# Antibody Fv design against a Eubacterium DUF2187 domain-containing protein

The target is a DUF2187 domain-containing protein from Eubacterium.

Target sequence: MTMTEFDKLKIGDEVVLNGHCKRNAGVHCTVISIDGFNRTVDIQTVNNEPIYISCGNKTGIKTIWNTFSYQSINLA

Starting Fv, with heavy chain (HC) and light chain (LC) each numbered sequentially: VH: QVQLKESGPGLVAPSQSLSITCTVSGFSLTKLNVHWVRQPPGKGLEWLGMMTGKGYTVYNSALKSRLSISKDNSKSQVFLKMNSLQTDDTAMYYCASGYKDEDAYLEYWGQGTSVTVSS VL: DIVMTQSPSSLAMSVGQKVTMNCKSSQSLFASNRNENMLAWYQQKPGQSPKLLIYFASTRYSGVPDRFIGSGSGTDFTLTISSVEAEDLADYFCQQFYKLPLTFGGGTKVEIK

Predicted complex (target, then binder):
Amino acid sequence: MTMTEFDKLKIGDEVVLNGHCKRNAGVHCTVISIDGFNRTVDIQTVNNEPIYISCGNKTGIKTIWNTFSYQSINLA
Amino acid sequence: QVQLKESGPGLVAPSQSLSITCTVSGFSLTKLNVHWVRQPPGKGLEWLGMMTGKGYTVYNSALKSRLSISKDNSKSQVFLKMNSLQTDDTAMYYCASGYKDEDAYLEYWGQGTSVTVSS
Amino acid sequence: DIVMTQSPSSLAMSVGQKVTMNCKSSQSLFASNRNENMLAWYQQKPGQSPKLLIYFASTRYSGVPDRFIGSGSGTDFTLTISSVEAEDLADYFCQQFYKLPLTFGGGTKVEIK
């Protein structure tokens, strides 16, 4: 998302993981908390859909929560 | 004007489940975030979880294993289910709401429904 | 989870006196992307549900009398009733909406002598 879009974001909003990480692309998430200084968000996946911890992670570890920068998410 | 009204069982035996209905009027349920909050007698408020306008849920992690929140947009109703009740679940149960495009301050509150967990 | 601590737990005042109560959060409630403190105050009269008084720490909700004054920022917040009235007999709660789960203070009970 753009910086302007991020600056309007609230807890409870829906966001979608973008193609920055192909393995996680298109997963819908709910915003849990926002770090406005670093422009990052903590998310929980919708319906507990598992996502990879990172795109380069060879371990294949999955989670239902993580922290993403505004560059890795879009408005839903 | 958004209005909320809770309807619940009143008295529940220990280990049983609780079901409460929040009936919402005056605004579309798809444009509201609806929260469940409880208040033990003479004590403070505890947030249980929320239902977003799009139908997604977030639960208080302390209660997550026992909670389920759902809704029926056509009936304008939000449902709370809580399993394995104990006496310390005795409280006034509220539904409260705000607009989904606003921050999470709770603008509208139901009157509450009293739940007593006793043998 | 953000812990909200209120003080005092109770107080008693005569009509016309100034009431001051405090709310502290375990972390800053300032949302720098929004430029707002994510704190609300509620009034709960005996036998009633809570009613929103103040949001964004200092913004009065529609219909709330001017005698209710919210102030503070970051971790330290204050609700002041500039000249208390008999109808102000209630419990007062702060609530953070900086992150989920939403959390409330333990309350301040205001009694009128």

All structures and binding effects described here are predicted by computation, and none is measured in a laboratory.

## The heavy-chain loops and LC CDR-L1

Round 1 changes HC Glu102 to Arg, which is predicted to be advantageous and gives the new incumbent, the best design so far. Both side chains only graze target Lys10 from CDR-H3, so the contacts do not explain why a positive charge does better here.

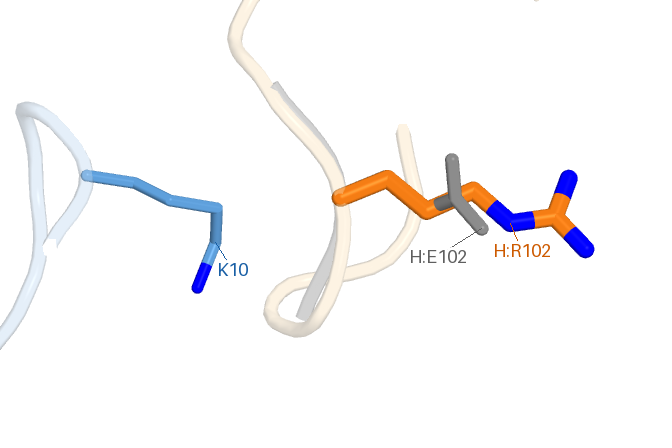
HC Glu102 to Arg near target Lys10, with the old side chain gray, the new one orange and target residues blue. The close-ups each come from a single predicted structure, whose polar contacts are dashed; the text counts only contacts that most of the models share.

Round 2 combines HC Gly53 to Ala, HC Lys100 to Val and LC Arg34 to Lys; the set is predicted to be tolerated, and the incumbent stays. HC Val100 hydrogen-bonds through its backbone to target Lys10, and LC Lys34 bonds to the backbone of target Leu9, where the old residues touched only lightly. HC Ala53 makes no lasting contact. LC Asn33 trades target Phe6 for Asp7.

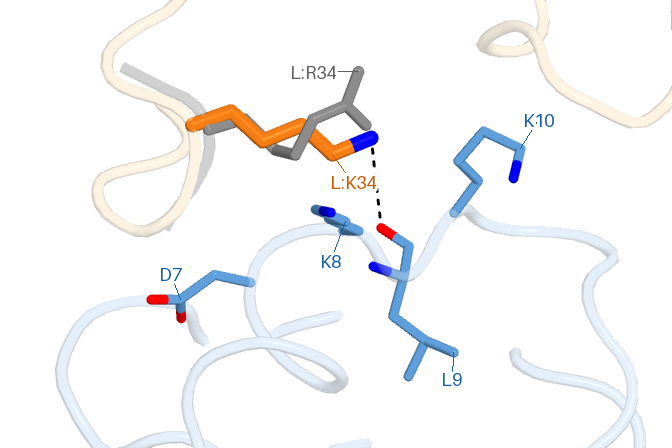
LC Arg34 to Lys beside target Asp7, Lys8, Leu9 and Lys10.

In round 3, HC Asn33 to Tyr and HC Lys54 to Arg make the modelled interaction stronger, and both are carried forward. HC Arg54 keeps the CDR-H2 salt bridge to target Glu14, adds a backbone hydrogen bond to it, and lies against Glu14 and Ala76. HC Thr52 also engages Glu14, although HC Tyr56 loses its bond there. Arginine's broad charged group plausibly suits this acidic site. Position 33 has no stable contact before or after, but neither change is tested alone.

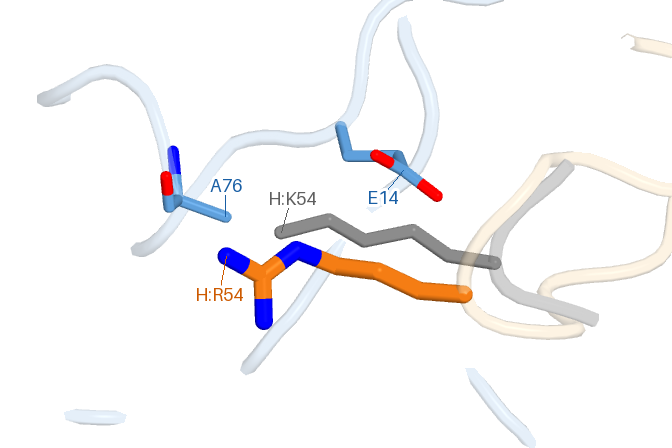
HC Lys54 to Arg with target Glu14 and Ala76.

## CDR-L1, CDR-L3 and HC Ala104

Round 4 changes LC Arg34 to Glu and LC Leu100 to Arg, and the design is far less likely to bind, by the model. No reliable pose emerges. In the incumbent, LC Arg34 rests on target Lys8, while LC Leu100 nestles against target Ile11 and Ile32 and pairs its backbone with Ile32. A charge probably fits poorly between these isoleucines, though the reversal at LC 34 may contribute.

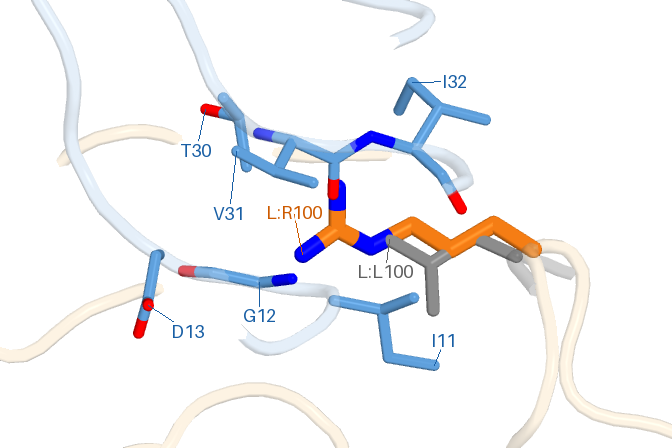
LC Leu100 to Arg, overlaid on the incumbent's pose, with target Ile11, Gly12, Asp13, Thr30, Val31 and Ile32.

Round 5 brings HC Ala104 to Ser, LC Arg34 to Ser and LC Tyr98 to Leu, together predicted to be severely damaging. HC Ser104 still meets target Ile11, but puts a hydroxyl against a hydrophobic side chain. LC Ser34 gives up target Lys8 and only brushes Asp7. LC Leu98 keeps a faint contact with target Ile11 and loses those with Ser33 and Ile34. Any of the three could be responsible.

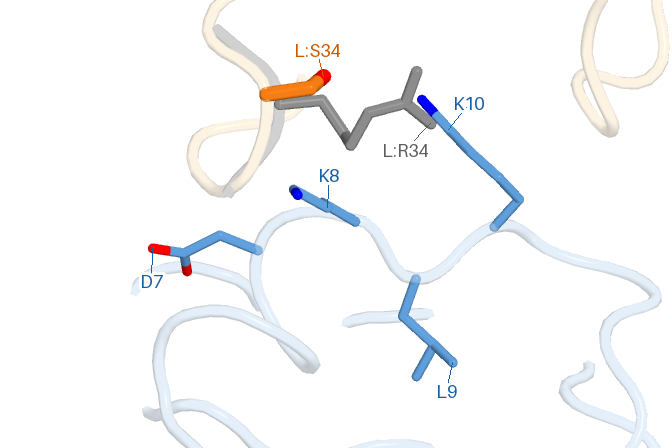
LC Arg34 to Ser near target Asp7, Lys8, Leu9 and Lys10.

## CDR-H2 and the CDR3 loops

With HC Thr52 to Asn and HC Arg102 to Ala in round 6, the modelled interaction gets much weaker. HC Asn52 loses the threonine's hydrogen bond and close fit to target Glu14, and HC Arg54 loses its backbone bond to Glu14 and its contact with Ala76. This suggests a loosened CDR-H2. HC Ala102 skims target Lys10 as before, but removes the arginine favored in round 1.

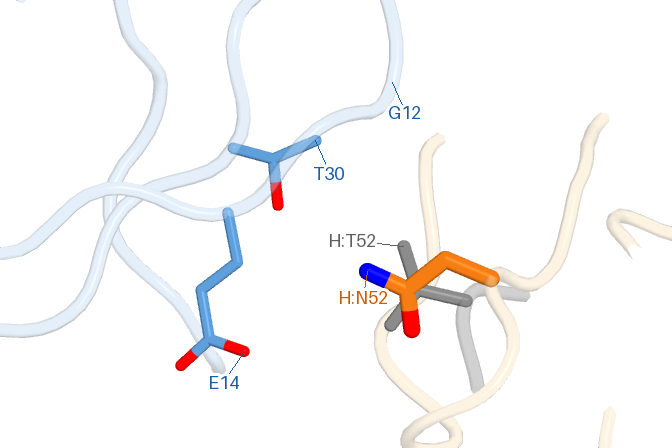
HC Thr52 to Asn with target Gly12, Glu14 and Thr30.

Round 7 tests HC Gly53 to Ala alone, and it is predicted to be damaging. Both residues sit at the fringe of target Glu14, but HC Arg54 leaves target Ala76 and HC Tyr56 leaves target Cys29. In this background, the added methyl may shift the loop.

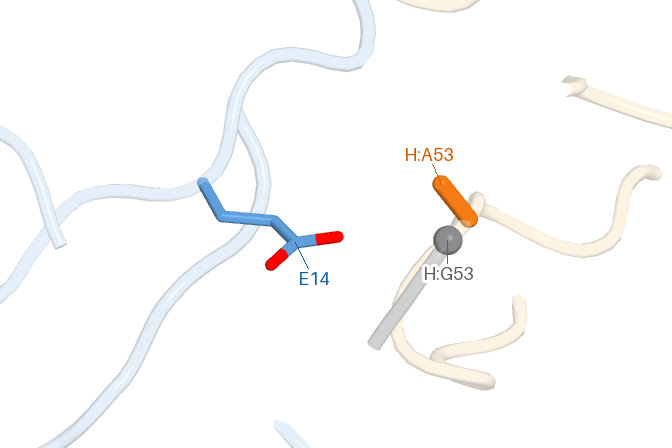
HC Gly53 to Ala beside target Glu14.

Round 8 joins HC Gly53 to Ala with HC Gly98 to Glu and LC Phe97 to Tyr, leaving predicted binding about level and the incumbent in place. HC Ala53 now bonds through its backbone to target Glu14. HC Glu98 forms a salt bridge with target Lys10, where glycine had no regular contact, but the bridge from HC Arg54 to target Glu14 disappears, perhaps offsetting it. LC 97 remains marginal to target Ile11.

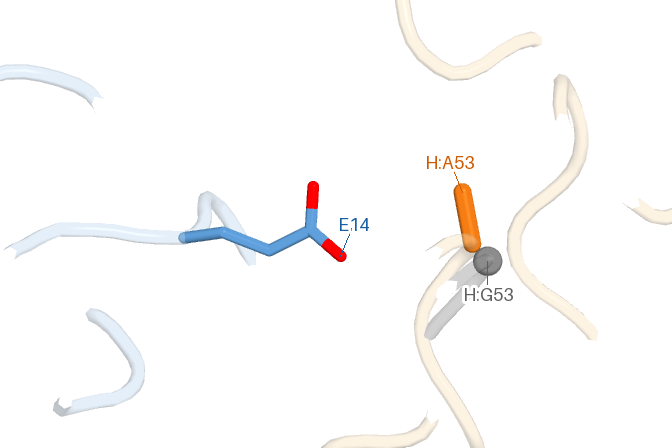
HC Gly53 to Ala and target Glu14.

In round 9, LC Phe97 to Tyr alone is predicted to be tolerated, and is not kept. Either ring only grazes target Ile11. HC Tyr33 gains packing and a hydrogen bond at target Gly12, without a clear overall benefit.

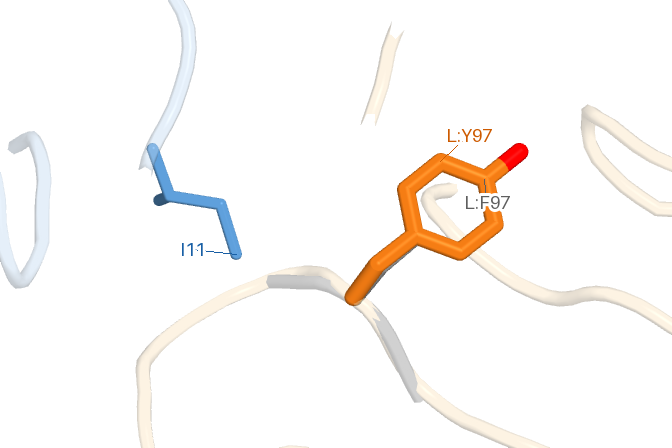
LC Phe97 to Tyr near target Ile11.

## The light-chain edge

Round 10 changes LC Ser32 to Asp and LC Tyr98 to Phe; the design is about as likely to bind, by the model, and the incumbent stands. LC Asp32 stays against target Gly36 and replaces the serine's hydrogen bond to the Phe37 backbone with packing. LC Phe98 keeps the light contacts with target Ile11, Ser33 and Ile34, suggesting that the hydroxyl is dispensable.

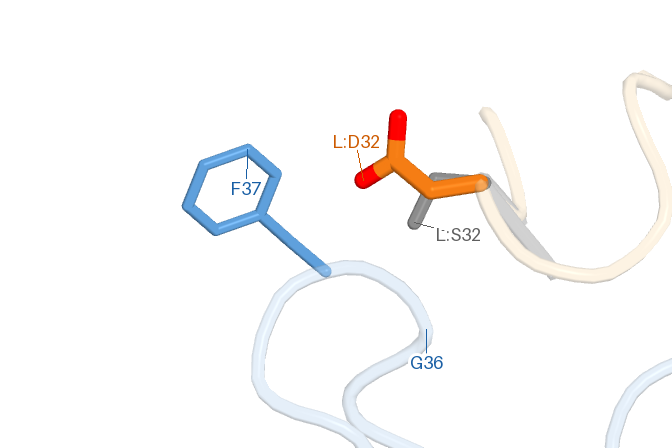
LC Ser32 to Asp with target Gly36 and Phe37.

Round 11, LC Glu36 to Lys, leaves the modelled interaction essentially unchanged and is not adopted. Neither residue has a persistent target contact, which probably explains why the charge reversal matters so little.

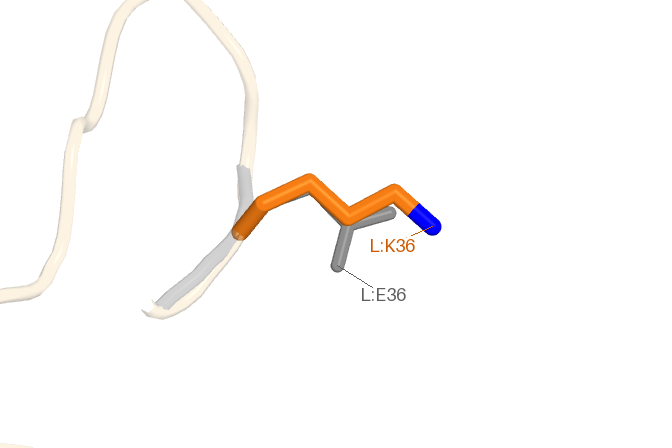
LC Glu36 to Lys, with no target residue near enough to draw.

## The heavy chain around target Glu14 and Lys10

Round 12 makes HC Arg54 to Ala, HC Tyr56 to Phe and HC Asp103 to Pro, and the design is much less likely to bind, by the model. HC Ala54 cannot form the salt bridge and scarcely reaches target Glu14, which HC Thr52 also releases. HC Phe56 retains target Glu14 and Val46 but loses Cys29 and, lacking a hydroxyl, the bond to His28. HC Pro103 draws back from target Lys10. The dismantled Glu14 network is a likely cause, though no change is isolated.

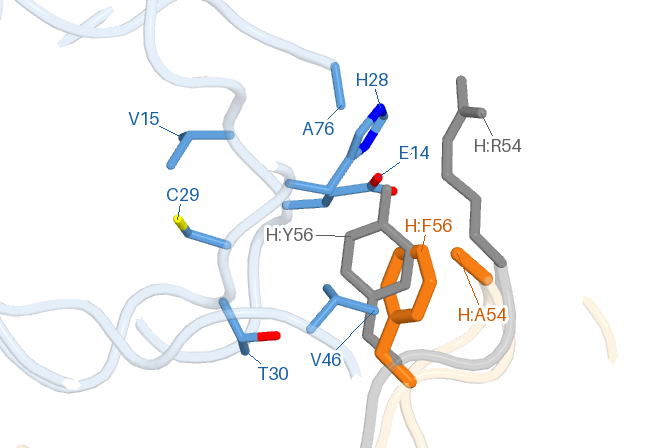
HC Tyr56 to Phe and HC Arg54 to Ala with target Glu14, His28, Cys29, Val46 and Ala76.

In round 13, HC Thr52 to Tyr with HC Asp101 to Gly is predicted to be strongly damaging. HC Tyr52 still lies against target Glu14 but moves its hydrogen bond to Thr30, and HC Gly101 gains a backbone bond to target Lys10. HC Arg54 loses its backbone bond and its packing on target Glu14 and Ala76, while LC Arg34 nears the like charge of target Lys10. As in round 6, a larger residue at HC 52 appears to unsettle HC Arg54.

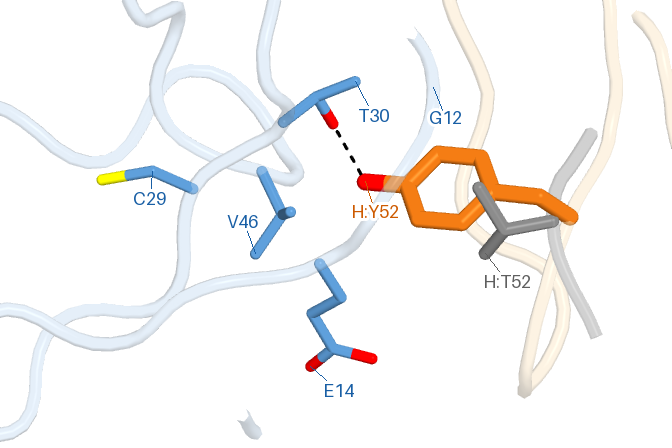
HC Thr52 to Tyr with target Gly12, Glu14, Cys29, Thr30 and Val46.

Round 14 combines HC Gly53 to Ala, HC Gly98 to Gln and LC Phe97 to Tyr; the modelled interaction gets stronger, and this becomes the incumbent. HC Ala53 bonds through its backbone to target Glu14, and HC Tyr33 settles on target Gly12 and Glu14, bonding to the Gly12 backbone. HC Gln98 only brushes target Lys10, as LC Tyr97 does Ile11. The sole difference from round 8 is Gln in place of Glu at HC 98. The neutral amide may do better because the salt bridge from HC Arg54 to target Glu14 survives.

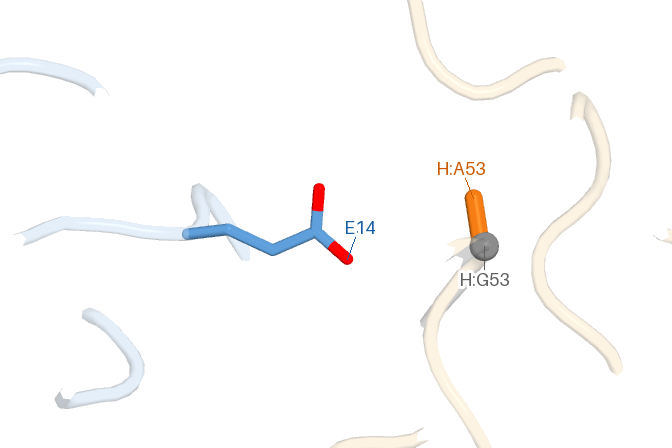
HC Gly53 to Ala next to target Glu14.

Round 15 changes HC Tyr56 to Lys, and the design is less likely to bind, by the model. The lysine keeps contact with target Glu14 and Val46 but gives up His28 and Cys29, and HC Tyr33 and Thr52 lose their hold on Glu14. The site seems to prefer a broad ring with a hydroxyl to another positive charge.

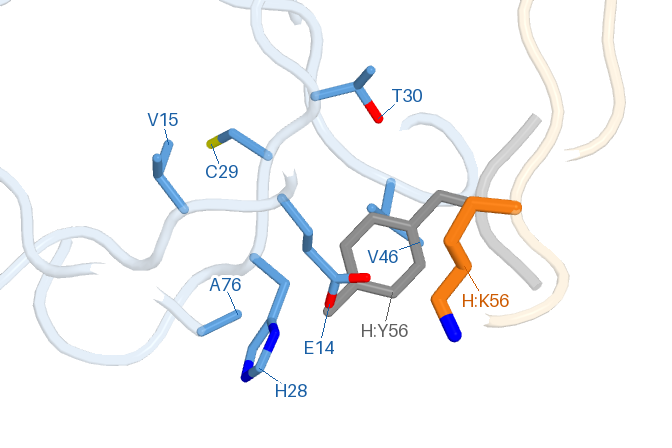
HC Tyr56 to Lys with target Glu14, His28, Cys29 and Val46.

With HC Tyr33 to Arg, HC Arg54 to Tyr and HC Asp101 to Tyr in round 16, the modelled interaction becomes far weaker. HC Arg33 gains a salt bridge to target Asp13 and a bond to the Ile11 backbone, but sits near the positive Lys10. HC Tyr54 merely rests on target Glu14, with no salt bridge or backbone bond, and HC 101 remains peripheral. The new ion pair apparently cannot offset these drawbacks.

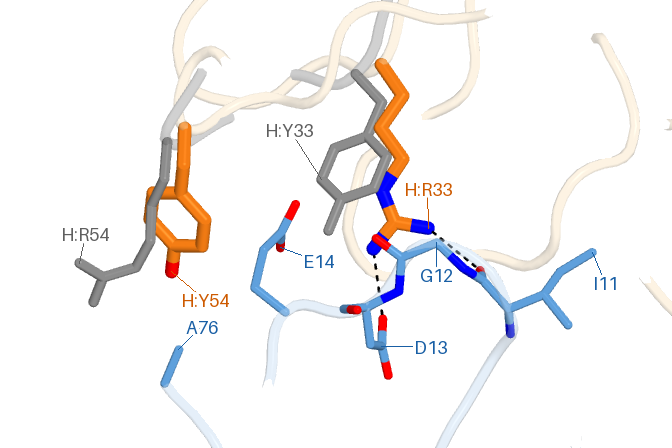
HC Tyr33 to Arg and HC Arg54 to Tyr with target Ile11, Gly12, Asp13, Glu14 and Ala76.

## The flanks of CDR-H2, and LC Arg34

Round 17 pairs HC Val58 to Tyr with LC Arg34 to Lys, which is predicted to be damaging. HC Tyr58 keeps target Ile32 but swaps Thr30 for Gln44, and HC Ala53 and Arg54 lose their backbone bonds to target Glu14. LC Lys34 rests on target Lys8 as the arginine did, so the bulky ring is the likelier cause.

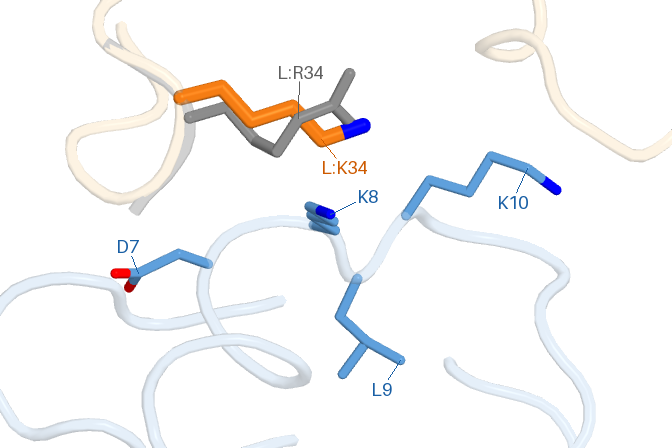
LC Arg34 to Lys with target Asp7, Lys8, Leu9 and Lys10.

In round 18, HC Tyr33 to Met and LC Arg34 to Gln leave the design far less likely to bind, by the model. HC Met33 hardly reaches target Gly12, losing the tyrosine's hydrogen bond and its contact with Glu14, and the CDR-H2 backbone bonds to Glu14 also go. LC Gln34 exchanges target Lys8 for a bond to the Leu9 backbone. The tyrosine may help brace CDR-H2, though the two effects are not separated.

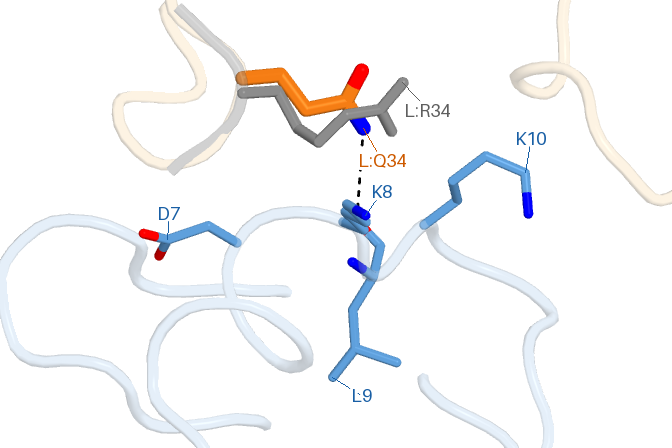
LC Arg34 to Gln near target Asp7, Lys8, Leu9 and Lys10.

## The interface as a whole

The best design comes from round 14 and carries HC Tyr33, Ala53, Gln98, Arg54 and Arg102 with LC Tyr97. By the model, it is far more likely to bind than the starting Fv, and its interface is predicted with confidence.

Final sequence: VH: QVQLKESGPGLVAPSQSLSITCTVSGFSLTKLYVHWVRQPPGKGLEWLGMMTARGYTVYNSALKSRLSISKDNSKSQVFLKMNSLQTDDTAMYYCASQYKDRDAYLEYWGQGTSVTVSS VL: DIVMTQSPSSLAMSVGQKVTMNCKSSQSLFASNRNENMLAWYQQKPGQSPKLLIYFASTRYSGVPDRFIGSGSGTDFTLTISSVEAEDLADYFCQQYYKLPLTFGGGTKVEIK

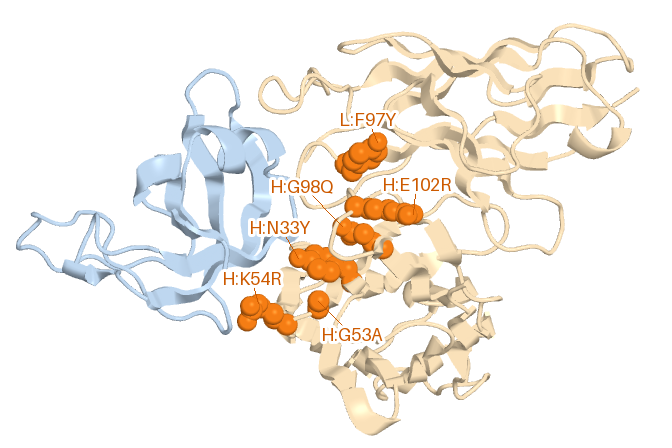
The final complex, with the target pale blue, the binder pale orange and side chains that differ from the start as orange spheres.

The predictions favor a binder that surrounds target Glu14: a salt-bridging arginine at HC 54, a small hydroxyl at HC 52, and backbone bonds from HC 53 and 54. Tyrosines flank this site, with HC 33 on target Gly12 and HC 56 on target His28, Cys29 and Val46. Alanine at HC 53 is favored only in combination with HC Gln98 and LC Tyr97.

Target Ile11 and Ile32 appear to want aliphatic partners, supplied by LC Leu100, HC Ala104 and HC Val58. Near target Lys10, the model prefers Arg to Glu at HC 102 and Gln to Glu at HC 98, and the contacts there are mainly backbone bonds. LC Ser32 and Asn33 bond to exposed target backbone, while a long basic residue at LC 34 is the safest choice beside target Lys8.

The predictions argue against bulk at HC 52 or 58, charge at LC 100, and removal of HC Arg54 or either flanking tyrosine, although most of this evidence comes from combined changes. A new salt bridge elsewhere brings no predicted gain in the designs that lose the one to target Glu14.